# Fitting a nanobody to a bleomycin resistance protein

A lone tryptophan, the bulkiest residue of the site, lies on a strand of this bacterial bleomycin resistance protein. It shares the site with histidines, phenylalanines and two loops that each carry an acidic residue.

The target's sequence is: MKKVTQHVIPAVRVASYALSRPYYEKLGFRELWTHQFEPGHPVFAAIARGDMQIFLTEHVGDCAFGALVHFYVDDVDAVHAEFVRQGLHVTEPPGNDLGPSVRNMLMVDPDGNRLSFITVTEL

The binder, a nanobody, starts as: QLQLVESGGGLVQAGGSLRLSCTASGSTYFMGWFRQGPGKEREFVAYISWNGGDIYYADSVKGRFTISRDNAKNTLYLQMNSLKSEDTAVYYCAATGPYNLGEKVWGKGTRVTVSS

Residues are numbered sequentially along each chain, not by an antibody scheme, which makes the target's tryptophan Trp33. CDR1, CDR2 and CDR3 are the nanobody's variable loops. Every structure and every verdict on binding here comes from computation, and none has been measured. Each round edits the best design so far, and its edits are dropped unless they improve on it.

## The framework and the variable loops

What happens when the binder's glycine 32 goes to serine, tyrosine 47 to aspartate and aspartate 54 to serine?

The trio is predicted to weaken binding. It trades a framework ring for a charge and removes a charge from CDR2, but neither this variant nor the start can be placed reliably on the target, so contacts offer no explanation.

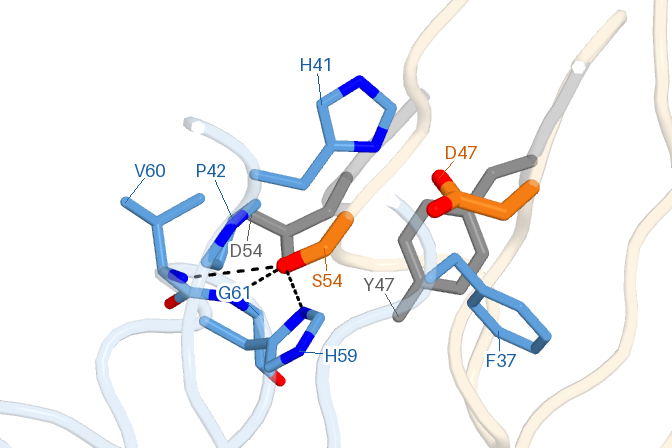
Aspartate 54 to serine and tyrosine 47 to aspartate, with old side chains gray, new ones orange, and target residues such as Phe37, His41 and His59 blue. In every panel, a dashed line is a polar contact in that particular model; only those that persist from model to model count as bonds in the text.

How about glycine 53 to threonine, alanine 94 to tryptophan and lysine 104 to threonine?

This set is inferior to the start by the score. It adds bulk in CDR2 and at the base of CDR3 and removes a positive charge, but with the pose still unsettled, the cause is unknown.

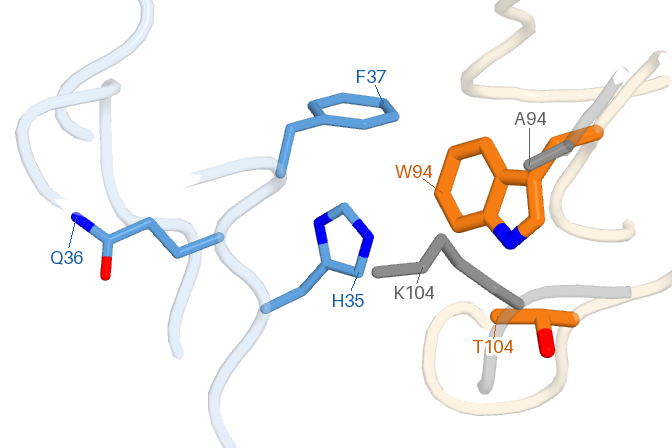
Alanine 94 to tryptophan and lysine 104 to threonine, near the target's His35, Gln36 and Phe37.

Does leucine 101 to valine, in CDR3, make a difference?

Predicted affinity stays about level, and the starting design remains. Neither the longer nor the shorter hydrophobic side chain yields a dependable pose.

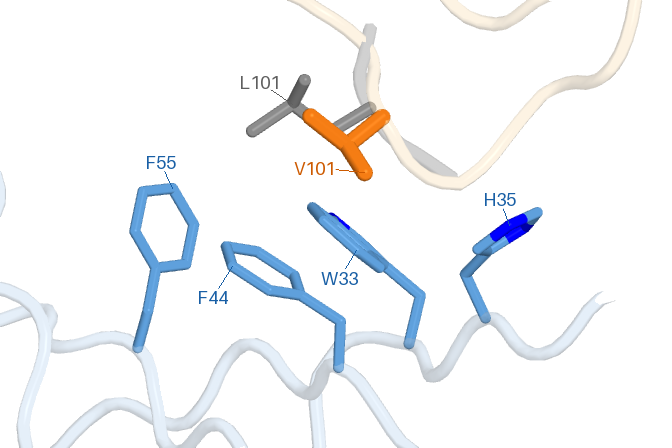
Leucine 101 to valine, with the target's Trp33, His35, Phe44 and Phe55.

What does phenylalanine 30 to arginine do in CDR1?

It is predicted to strengthen binding and is carried forward. A credible pose now appears, with Arg30 lying against the target's Phe37 and His59, hydrogen bonding to His59 and forming a salt bridge with Asp62. Its long stem and charged tip plausibly suit a spot where rings adjoin an acid.

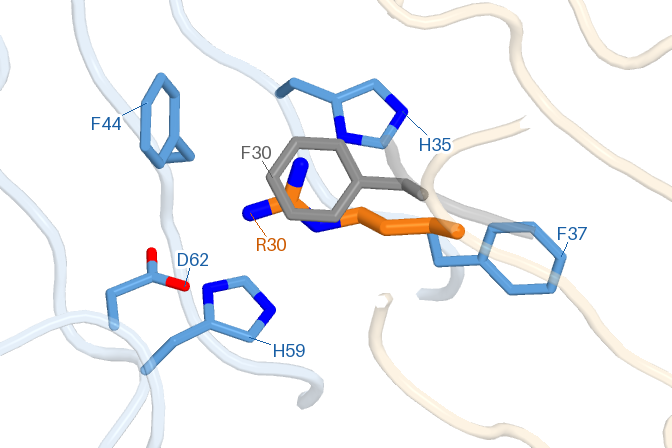
Phenylalanine 30 to arginine, among the target's Phe37, His59 and Asp62.

## CDR3, CDR2 and the surfaces they face

How does glycine 97 to serine, in CDR3, play out?

Predicted affinity decreases sharply. Gly97 makes no lasting contact with the target, yet with serine the pose becomes uncertain. The effect may come through the shape of the loop, since contacts do not account for it.

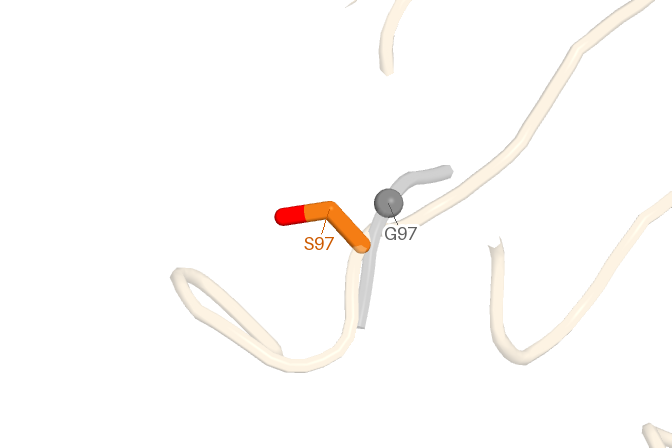
Glycine 97 to serine, with no target residue close enough to draw.

What if leucine 101 changes to isoleucine?

The edit is computed to be unfavorable. Leu101 rests against the target's Trp33, His35 and Phe44, and its backbone hydrogen bonds to His35. Isoleucine keeps all of this except the Trp33 contact, suggesting that a branch nearer the backbone fits this aromatic patch less well.

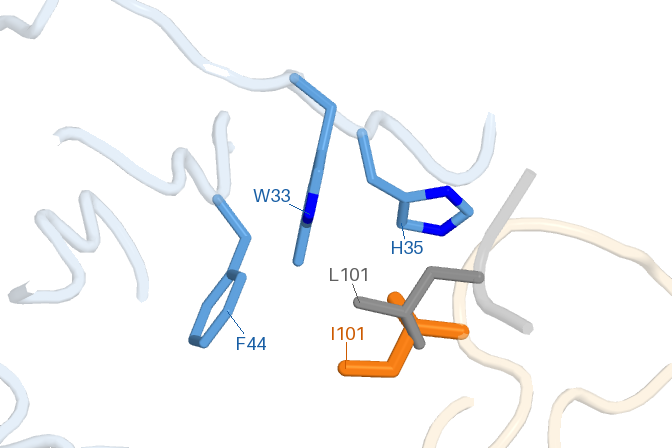
Leucine 101 to isoleucine, beside the target's Trp33, His35 and Phe44.

In CDR2, what comes of serine 49 to threonine with aspartate 54 to methionine?

Together they are predicted to diminish binding greatly. Ser49 only grazes the target's His59, whereas Asp54 sits against His59 and Val60 and hydrogen bonds to the backbone of Val60 and Gly61. The variant has no reliable pose. Methionine's inability to replace those bonds is a likely cause, though the edits are not tested apart.

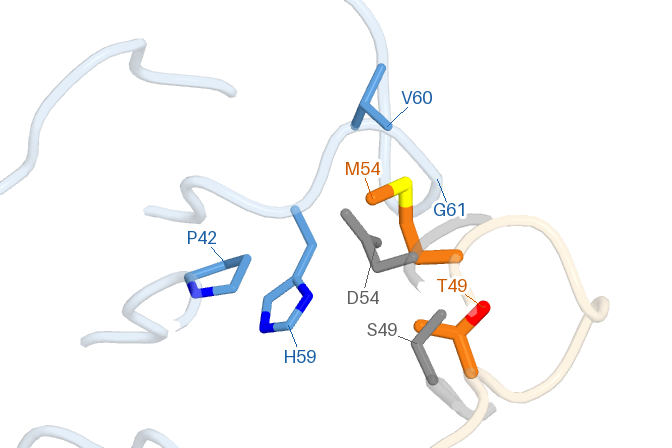
Aspartate 54 to methionine and serine 49 to threonine, near the target's His59, Val60 and Gly61.

And in CDR3, glycine 102 to proline with lysine 104 to methionine?

The pair is superior by the score and joins the best design so far. Gly102 merely brushes the target's His35, while proline settles against both Trp33 and His35. Lys104 touches the target's Phe37, bonds to its backbone and forms a salt bridge with Glu38; methionine gives up the polar links and lies against His35 and Phe37.

Elsewhere, the binder's Thr96 reaches His35, its Phe34 leaves Glu38, and its Leu101 loses the backbone bond to His35. Nonpolar cover for the target's rings seems to outweigh these losses, though neither edit can be credited alone.

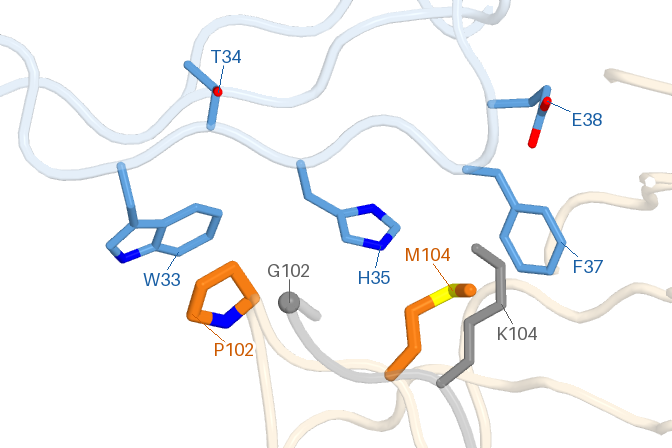
Lysine 104 to methionine and glycine 102 to proline, along the target's Trp33, His35, Phe37 and Glu38.

## CDR1 and the target's His59 loop

What follows from arginine 30 to asparagine and methionine 31 to aspartate?

They are computed to be strongly unfavorable. Arginine's bonds to the target's His59 and Asp62 vanish, and the shorter asparagine only skims Phe37 and His59. Binder position 31 hardly meets Phe37 with either side chain. The binder's Asp54 also loses its Val60 contact and its bond to Gly61, so the disturbance appears to spread to CDR2.

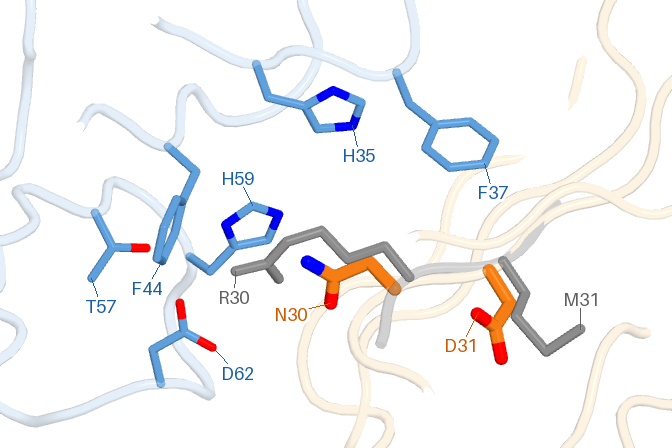
Arginine 30 to asparagine and methionine 31 to aspartate, facing the target's Phe37, His59 and Asp62.

How do arginine 30 to leucine, glycine 53 to isoleucine and glutamate 103 to lysine fare?

Predicted affinity increases, and all three are kept. Leu30 forgoes arginine's hydrogen bond and salt bridge but nestles against the target's Phe37 and His59. Ile53 presses on the target's Gly61, which glycine scarcely reached, and position 103 has no stable contact either way.

The binder's Tyr29 gains a bond to His59 and contact with Asp62, while its Tyr47 and Asn51 stop leaning on His59 and Gly61, respectively. The salt bridge thus looks dispensable here, perhaps because Tyr29 takes over some of the polar work.

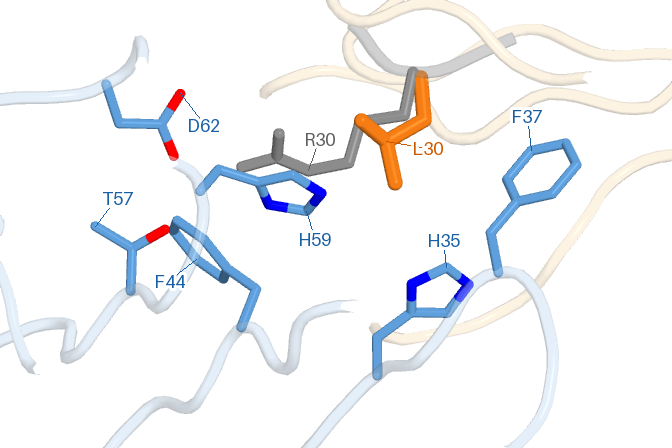
Arginine 30 to leucine, with the target's Phe37, His59 and Asp62.

## The loops around the target's aromatic patch

On this background, what does glycine 97 to serine do?

This time it is predicted to boost binding, and it is retained. Like glycine, Ser97 has no persistent target contact, but the binder's Leu101 gains contact with the target's His35, hinting at an indirect effect on CDR3. The same edit was strongly unfavorable earlier, so its effect evidently depends on the edits adopted since.

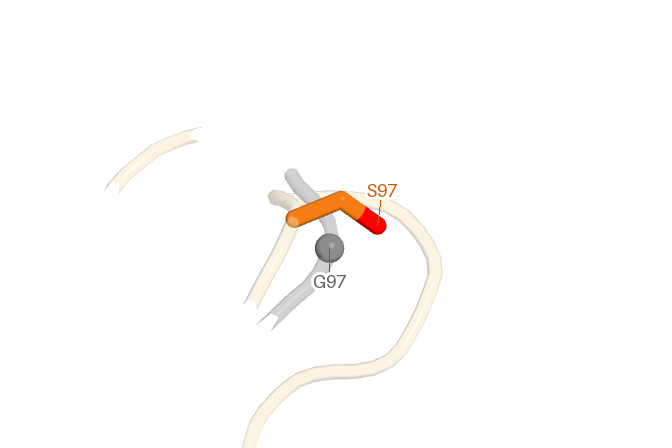
Glycine 97 to serine, with no target residue within drawing range.

What about tyrosine 29 to phenylalanine, isoleucine 53 to valine and proline 102 to serine?

The result is far inferior by the score. Tyr29 lies against the target's Phe44 and Asp62 and hydrogen bonds to His59 and Asp62; phenylalanine, lacking the hydroxyl, holds no lasting contact. Val53 meets the target's Val60 as well as Gly61, and Ser102 keeps proline's contact with Trp33.

The binder's Trp50 also loses its bond to Asp62, and its Thr96 and Leu101 leave His35. The missing hydroxyl is a reasonable suspect, but a looser CDR3 may contribute.

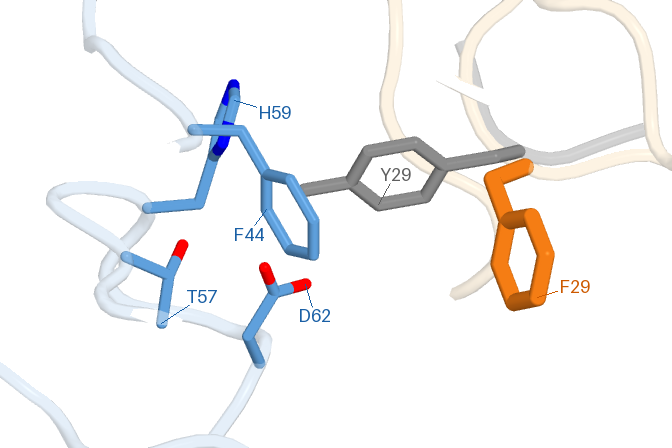
Tyrosine 29 to phenylalanine, near the target's Phe44, His59 and Asp62.

What is the effect of proline 102 to glutamate alone?

It is predicted to weaken binding. Glutamate stays against the target's Trp33 and even adds a hydrogen bond to it, but the binder's Leu101 exchanges the target's His35 for Phe55. Proline's rigid ring may position the loop in a way that is worth more than the extra bond.

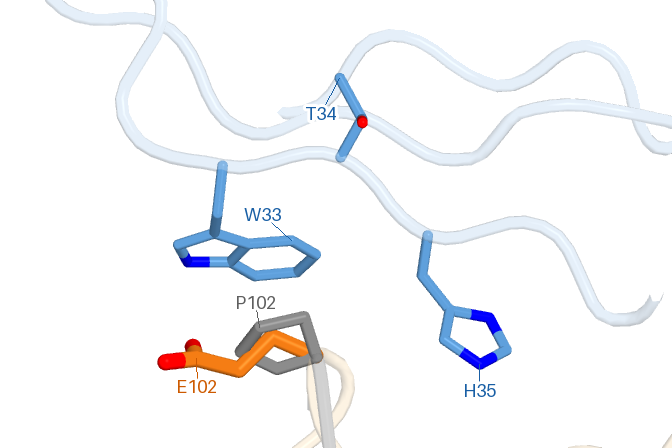
Proline 102 to glutamate, beside the target's Trp33, Thr34 and His35.

## CDR2 and its flanking strands

How does the design respond to tyrosine 47 to histidine, just before CDR2?

Predicted affinity decreases steeply. Both rings contact the target's Phe37 and His41, but only tyrosine hydrogen bonds to His59. Although the binder's Ile53 picks up Val60, its Tyr29 loses a bond to His59 and its Asp54 a bond to Gly61. Tyrosine's longer reach probably supports this whole network.

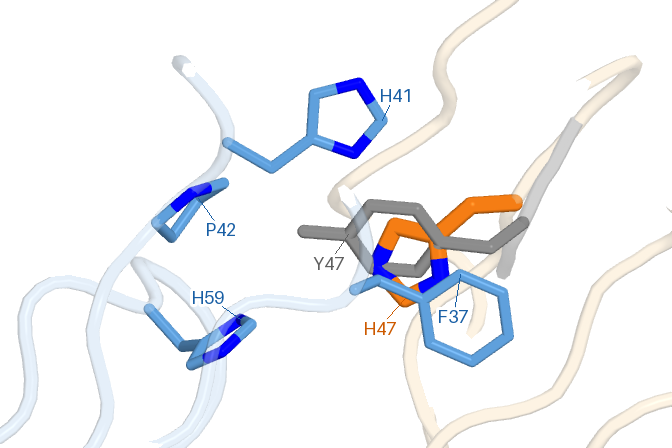
Tyrosine 47 to histidine, among the target's Phe37, His41, Pro42 and His59.

Does glycine 52 to serine matter?

The design is about equal by the score, so glycine stays. Neither residue engages the target consistently, which may be why a small side chain is tolerated at this point in CDR2.

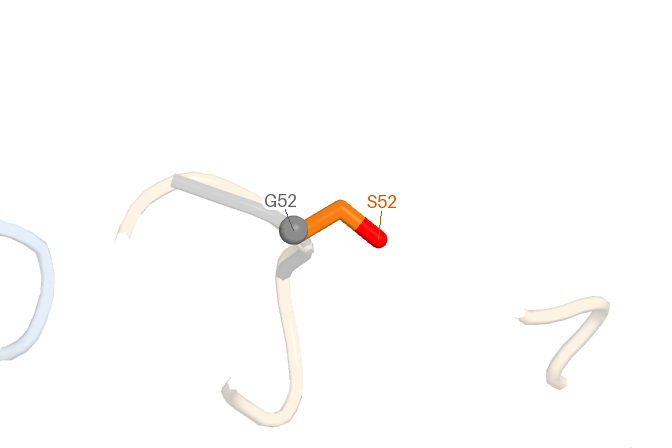
Glycine 52 to serine, with no target residue near enough to show.

Where does tyrosine 56 to histidine, just after CDR2, lead?

Predicted binding is essentially unchanged, and tyrosine remains. Either ring rests on the target's His41 and Pro42. Histidine adds a hydrogen bond to His41 without evident benefit, suggesting that ring contact is what counts here.

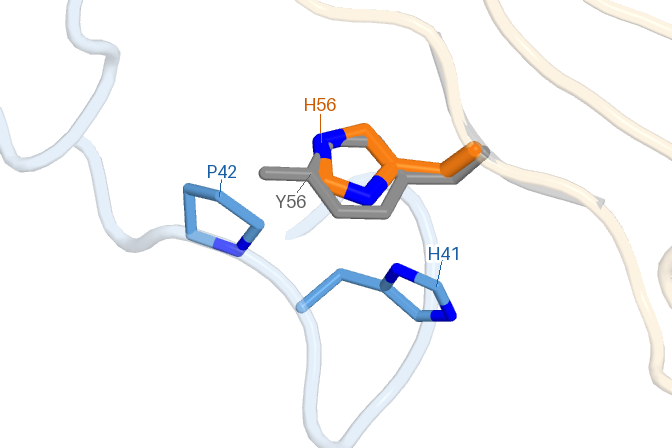
Tyrosine 56 to histidine, next to the target's His41 and Pro42.

## Across the interface, from CDR1 to CDR3

What results from leucine 30 to valine with asparagine 51 to methionine?

This round is predicted to diminish binding markedly. The shorter Val30 keeps the target's Phe37 but loses His59, and Met51 touches Gly61 without asparagine's bond to its backbone. The binder's Trp50 and Asp54 lose their bonds to Asp62 and Gly61, and its Ile53 slides from Gly61 to Val60. New contacts from the binder's Tyr29 and Phe34 apparently cannot compensate, and either edit could be responsible.

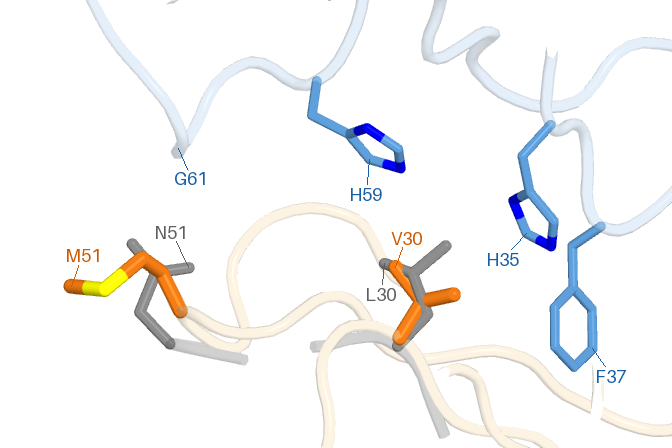
Leucine 30 to valine and asparagine 51 to methionine, with the target's Phe37, His59 and Gly61.

What if tyrosine 29 goes to lysine, glycine 32 to glutamate and tyrosine 47 to proline?

The combination is computed to be highly unfavorable, and no trustworthy pose remains. Both tyrosines that bond to the target's His59 are gone, and a charge replaces a glycine lying just within reach of the target's Phe37. Proline may also distort its strand, but these effects cannot be separated.

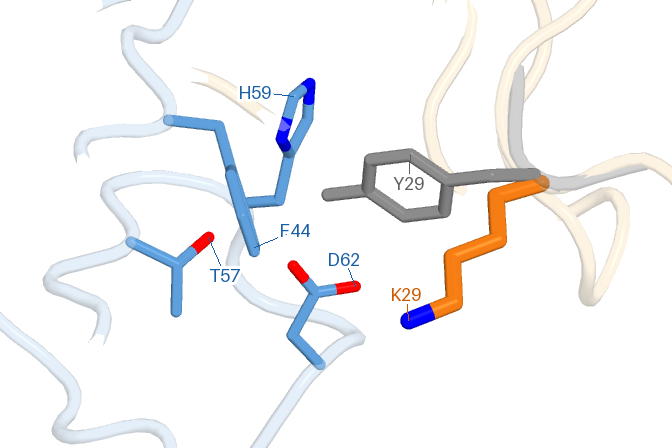
Tyrosine 29 to lysine, with the variant laid onto the earlier design's pose, near the target's Phe44, His59 and Asp62.

How does leucine 101 to phenylalanine compare?

It is inferior by the score. The ring meets the same target residues as leucine, Trp33, His35 and Phe44, and the binder's Pro102 gains His35. These contacts do not explain the decline, though a flat, rigid ring may fit less comfortably.

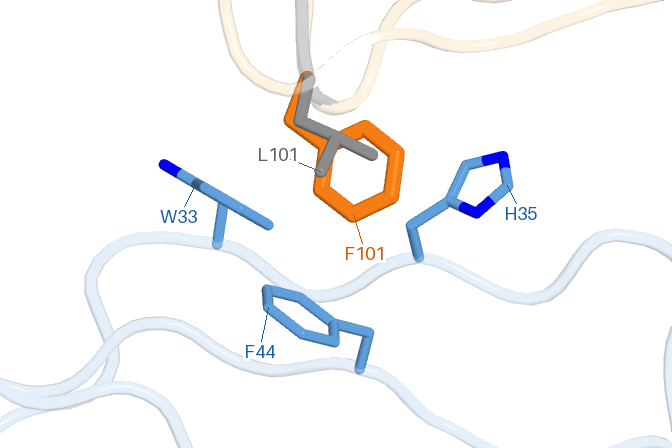
Leucine 101 to phenylalanine, against the target's Trp33, His35 and Phe44.

## The whole interface

The best design overall carries phenylalanine 30 to leucine, glycine 53 to isoleucine, glycine 97 to serine, glycine 102 to proline, glutamate 103 to lysine and lysine 104 to methionine. It is far superior to the start by the score, and its interface is predicted with moderate confidence.

Its sequence is: QLQLVESGGGLVQAGGSLRLSCTASGSTYLMGWFRQGPGKEREFVAYISWNGIDIYYADSVKGRFTISRDNAKNTLYLQMNSLKSEDTAVYYCAATSPYNLPKMVWGKGTRVTVSS

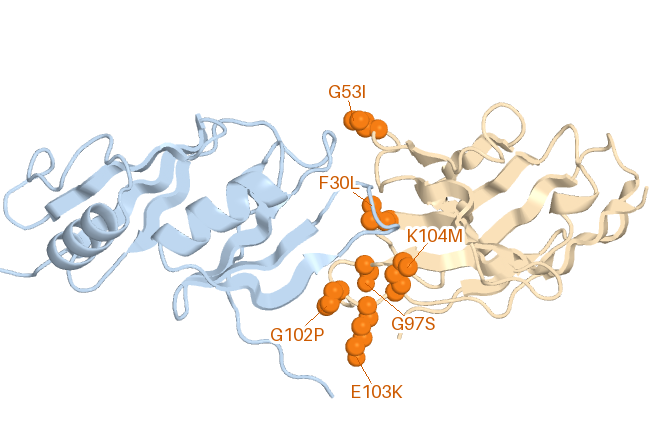
The whole final complex, with the target pale blue, the binder pale orange and side chains that differ from the start as orange spheres.

At the target's loop from His59 to Asp62, the predictions favor well-placed hydrogen bonds. The binder's Tyr29 and Tyr47 bond to His59, its Tyr29 and Trp50 to Asp62, and its short, polar Asn51 and Asp54 to the loop's backbone, with Ile53 resting alongside. Binder position 30 does best with a side chain that lies against His59, as leucine and arginine do.

At the target's Trp33, His35, Phe37 and Phe44, they favor nonpolar cover from CDR3: leucine at 101 over isoleucine or phenylalanine, and proline at 102 paired with methionine at 104. The binder's Phe34, Phe44, Tyr47 and Tyr56 supply rings for the target's loop from Phe37 to Pro42, with histidine an equal alternative at 56.

The predictions argue against replacing Tyr47, and against combinations that remove Tyr29, shorten residue 30 to valine or asparagine, or put methionine at 51 or 54. An added hydrogen bond is no guarantee of a gain, and serine at 97 is favored only with the other retained edits in place.